Student: What surface does this 76-residue minibinder cover on its target, a peptidase M15C domain-containing protein from Acidobacteriota?

The target is MSQSLGADAVAPTRVITPPHGLDQIVTTFGNIFDYIREDHTLDPEWQAEALQQVPLPFALPLSWDRSRTVQRISCHKLLAQTCADIFLRIQSAGLQGQTTSFGGCFAFRPQRTGAKLSTHAWGIALDLNPESNAQGTAGNMNPRVVAIFKEVGFAWGGEWQGSKRDPMHFQFCTGY

The starting binder is MRLGDMTDEEIIELAARRFEEYVRKYPEVARELPSRDPREARRAAVAAALANRPSWRLRLKAFILLIELLEARRRR

Tutor: It covers a hydrophobic patch around target Phe33, flanked by Asp23 and Asp34, and a loop running from Phe108 to Leu117. The binder's fourth helix lies across both, while its N-terminal loop pairs with the target backbone. All structures and binding effects here are computed, not measured. Each trial is compared with the parent, the best design so far.

Student: What do Met1 to Trp and Leu70 to Tyr together do to affinity?

Tutor: They reduce it sharply, by prediction. In the parent, binder Met1 makes a backbone hydrogen bond with target Glu38, and binder Leu70 rests against target Ala115. The variant cannot be placed reliably on the target. The larger rings may fit poorly, but neither mutation can be blamed alone.

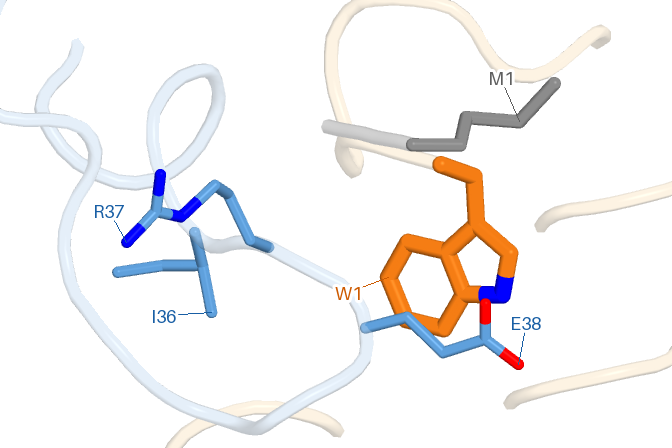
Met1 to Trp is shown near target Ile36, Arg37 and Glu38, with the old side chain gray, the new one orange and target residues blue. Each close-up shows one of several predicted models, with close polar atoms joined by dashes; the discussion ignores those that don't recur across predictions.

Student: Is Leu58 to Arg an improvement over the parent?

Tutor: No, it is predicted to be a large step backward. Leu58, on the fourth helix, nestles among target Leu22, Asp23, Val26 and Phe33. With arginine, no trustworthy bound arrangement emerges. This mostly greasy site probably cannot accommodate a long, charged side chain, even with an aspartate nearby.

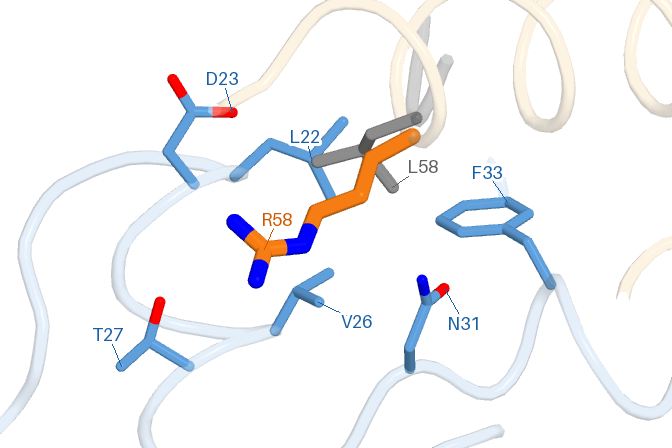
Leu58 to Arg is shown with target Leu22, Asp23, Val26 and Phe33.

Student: Suppose Leu3 to Phe is introduced. What happens to binding?

Tutor: Little change is expected, so the parent stays. This binder loop position keeps its backbone hydrogen bond and packing with target Ile36, and the ring also reaches Phe33 and Arg37. Touching more of the target does not necessarily help.

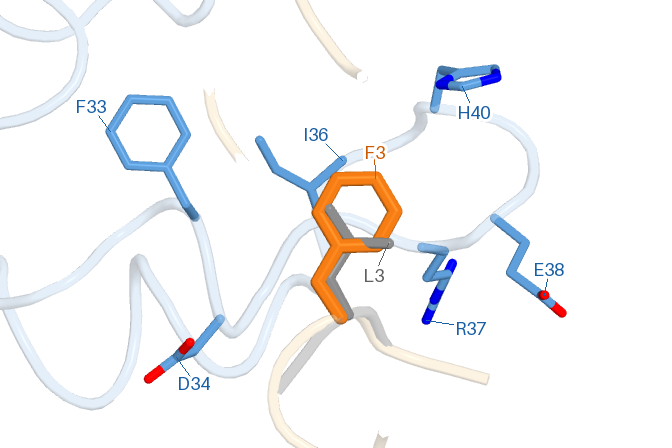
Leu3 to Phe is shown with target Phe33, Ile36 and Arg37.

Student: Is Leu66 to Glu expected to enhance or reduce affinity?

Tutor: It is expected to enhance it greatly, and this variant becomes the parent. Both side chains contact target Ala115 from the fourth helix. Elsewhere, binder Arg59 now touches target Leu22, binder Leu69 reaches target Ala115, and binder Arg73 adds a hydrogen bond to the backbone of target Arg112. Glutamate may suit this positively charged target loop, although it forms no salt bridge.

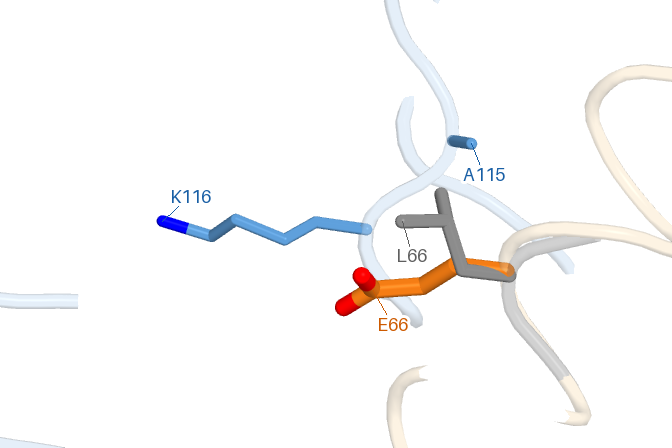
Leu66 to Glu is shown with target Ala115 and Lys116.

Student: Is Ser55 to Arg with Arg59 to Asn deleterious to binding?

Tutor: Yes, the pair is predicted to be deleterious and is dropped. Binder position 55 trades its hydrogen bond to target Asp23 for simple packing. Position 59 loses both its salt bridge to Asp23 and its contact with target Leu22. Losing that charge pair is a plausible cause, though this trial cannot separate the mutations.

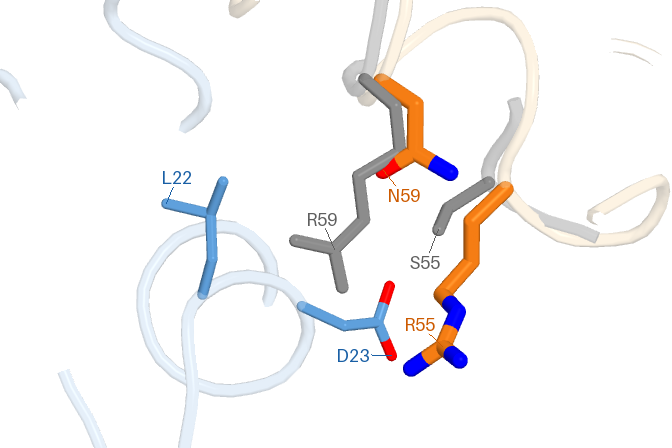
Ser55 to Arg and Arg59 to Asn are shown with target Leu22 and Asp23.

Student: Would Leu69 to Phe make a stronger or a weaker candidate?

Tutor: Stronger, as modelled, and it is carried forward. Leucine touches target Pro110 and Ala115 from the fourth helix; phenylalanine keeps both and adds Arg109 and Leu117. The broad, nonpolar ring seems to cover this loop more fully.

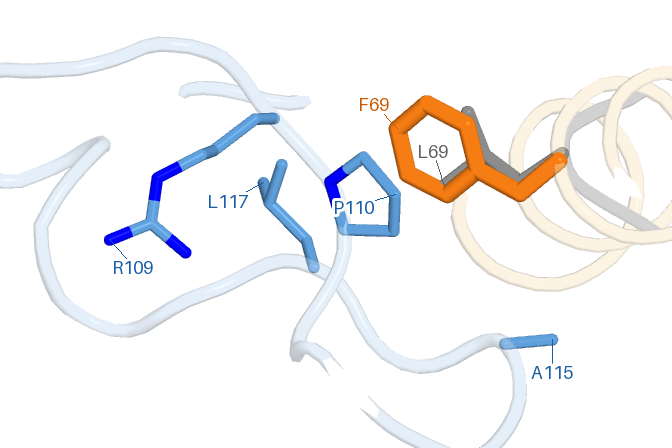
Leu69 to Phe is shown with target Arg109, Pro110, Ala115 and Leu117.

Student: What does Leu50 to Phe do to affinity?

Tutor: It leaves predicted affinity about the same and is not kept. This position is on the binder's third helix, where neither side chain makes lasting contact with the target.

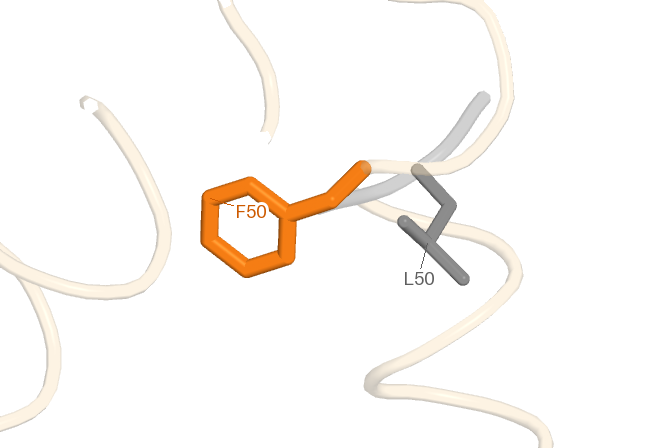
Leu50 to Phe is shown, with no target residue close enough to draw.

Student: Does Glu68 to Ala improve on the parent?

Tutor: No, computed binding is on par, so glutamate stays. On the fourth helix, Glu68 lies against target His40 and hydrogen-bonds to it. Alanine retains only the packing, suggesting that the bond adds little.

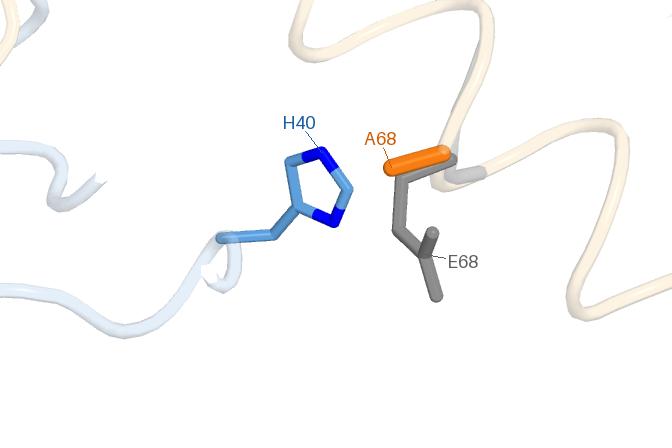
Glu68 to Ala is shown with target His40.

Student: Suppose Lys61 to Tyr and Phe69 to Tyr go in together. What happens?

Tutor: Binding is expected to weaken, so the parent stands. On the fourth helix, position 61 exchanges a salt bridge with target Asp34 for a hydrogen bond, and also touches target Phe33. Position 69 loses target Arg109. Binder Glu66 gains target Lys116, but binder Arg59, Leu65 and Arg73 lose target Leu22, Phe108 and Arg112, respectively. The missing charge, the added hydroxyl at 69, or both could be responsible.

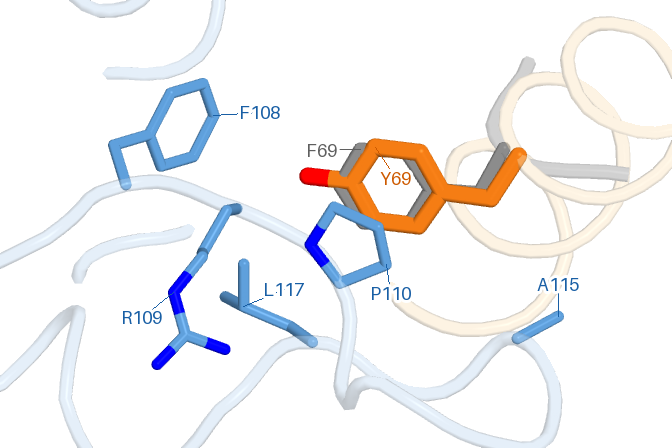
Phe69 to Tyr is shown with target Arg109, Pro110, Ala115 and Leu117.

Student: Should Gly4 to Glu with Phe69 to Tyr enhance or reduce affinity?

Tutor: A large reduction is expected, and neither is kept. In the parent, binder Gly4 hydrogen-bonds to target Asp34 backbone to backbone, while binder Phe69 covers the target loop. The variant's placement is too uncertain to describe contacts. Glutamate might strain the backbone or repel Asp34, but tyrosine's share remains unknown.

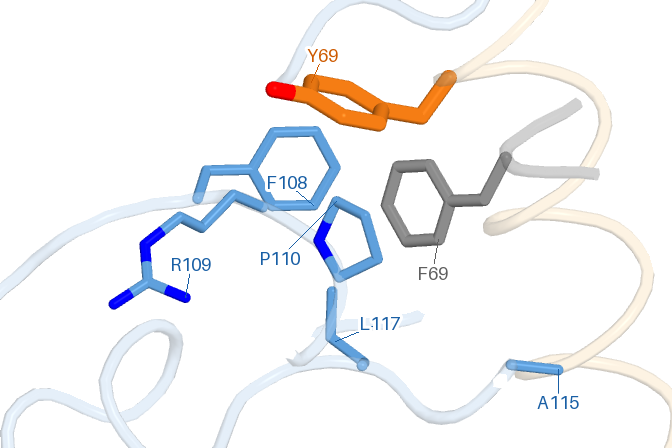
Phe69 to Tyr is shown beside target Phe108, Arg109, Pro110, Ala115 and Leu117.

Student: Is Ala41 to Ser with Arg42 to Ala deleterious?

Tutor: No, the pair is predicted to be advantageous, and both join the parent. Neither third-helix position touches the target consistently, before or after, so the contacts do not explain the gain.

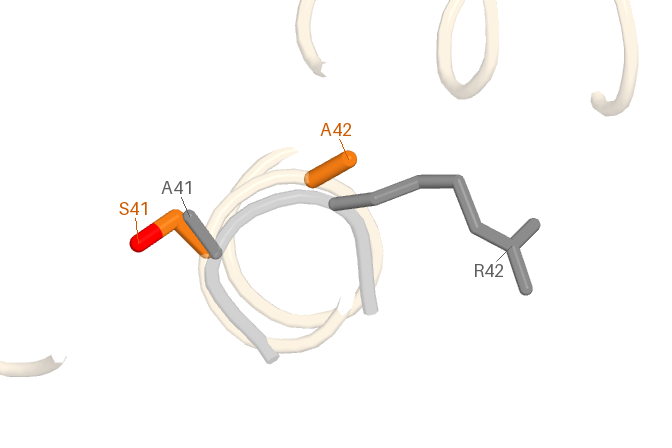
Ala41 to Ser and Arg42 to Ala are shown, with no target residue near enough to draw.

Student: Is the Ala62 to Leu variant a stronger or a weaker candidate?

Tutor: Weaker, by prediction, so alanine stays. Both residues meet target Phe33 from the fourth helix, but with leucine, binder Arg18 on the first helix loses a hydrogen bond to target His40. The extra bulk may nudge the binder out of position.

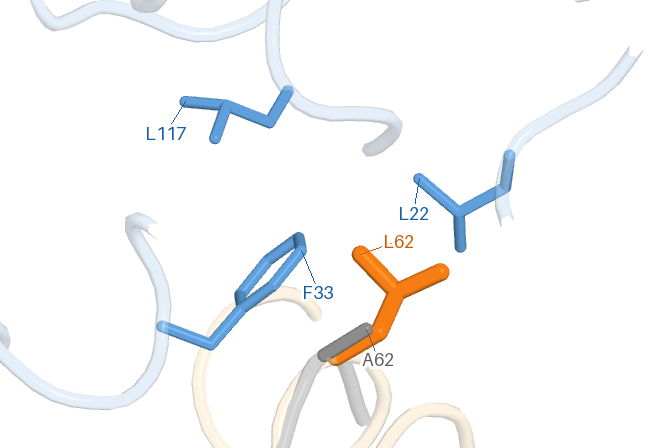
Ala62 to Leu is shown with target Leu22, Phe33 and Leu117.

Student: How does Leu65 to Val affect affinity?

Tutor: Modelled affinity hardly moves, and leucine stays. The shorter fourth-helix side chain keeps target Phe33 and Ile36 but no longer reaches Phe108 or Leu117. Binder Leu3 also loses its packing against target Ile36, while binder Glu66 gains target Lys116. The lost contacts appear dispensable or compensated.

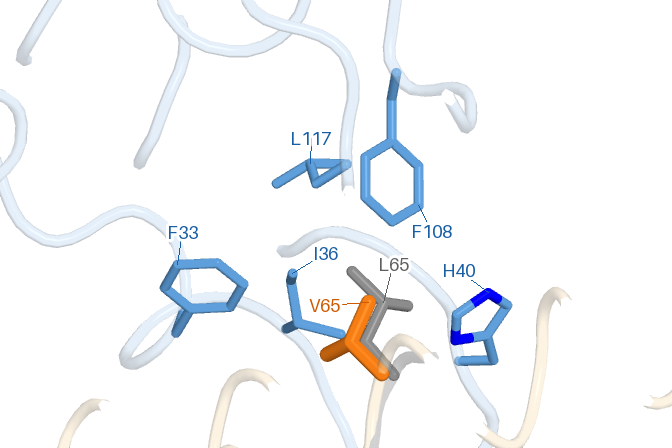
Leu65 to Val is shown with target Phe33, Ile36, Phe108 and Leu117.

Student: Is Ser55 to Arg alone an improvement?

Tutor: No, it is predicted to be on par and is not adopted. In this binder loop, serine hydrogen-bonds to target Asp23; arginine lies against Asp23 and bonds to its backbone and to target Thr27. Binder Arg59 loses its contact with target Leu22 but keeps its salt bridge. This points to Arg59 to Asn as the earlier pair's problem, although the parent has since changed.

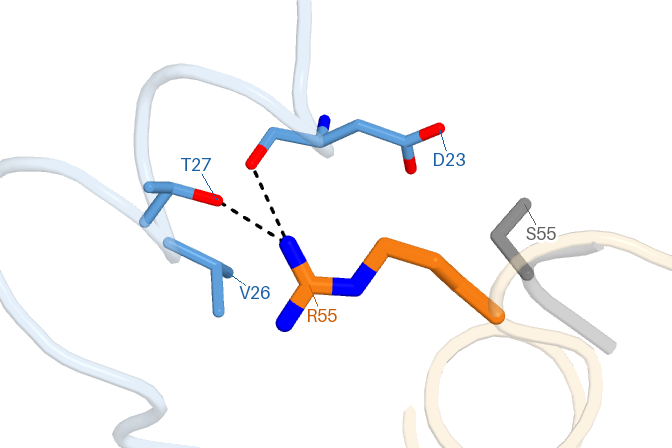
Ser55 to Arg is shown with target Asp23, Val26 and Thr27.

Student: Suppose Val46 to Ile is introduced. What happens to binding?

Tutor: Little change is predicted, and valine stays. Neither residue engages the target steadily from the third helix.

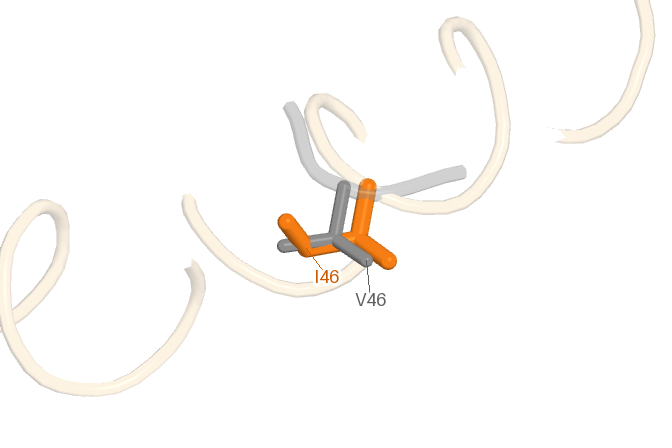
Val46 to Ile is shown, with no target residue close enough to appear.

Student: Which design is best overall?

Tutor: The one carrying Ala41 to Ser, Arg42 to Ala, Leu66 to Glu and Leu69 to Phe. It is predicted to bind far better than the start, with a confidently modelled interface.

Its sequence is MRLGDMTDEEIIELAARRFEEYVRKYPEVARELPSRDPRESARAAVAAALANRPSWRLRLKAFILEIEFLEARRRR

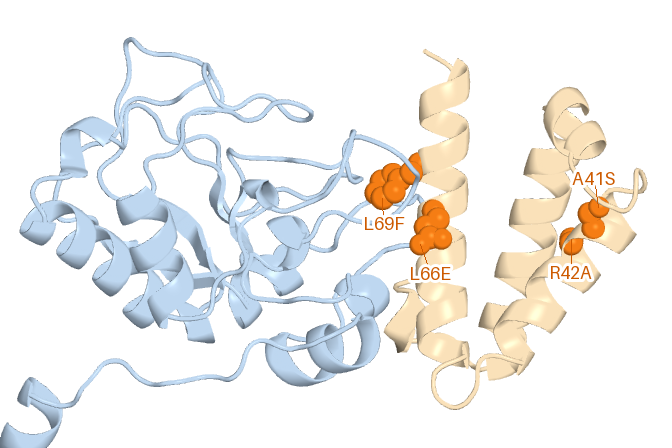
The whole complex shows the target in pale blue and the binder in pale orange, with side chains that differ from the start as orange spheres.

Student: What does this target want from a binder?

Tutor: The predictions favor a fourth helix that presents hydrophobic Leu58, small Ala62, and leucine or valine at 65 to the patch around target Phe33, with acidic Glu66 and aromatic Phe69 against the target loop. They favor keeping binder Arg59, and possibly Lys61, opposite target Asp23 and Asp34. The best design also retains the N-terminal backbone pairing and the hydrogen bonds from binder Arg73, and benefits from Ser41 with Ala42. The predictions argue against arginine at 58 and bulk at 62, and, less certainly because these come only in pairs, against Trp1, Glu4, Asn59, or tyrosine at 61, 69 or 70 in the binder.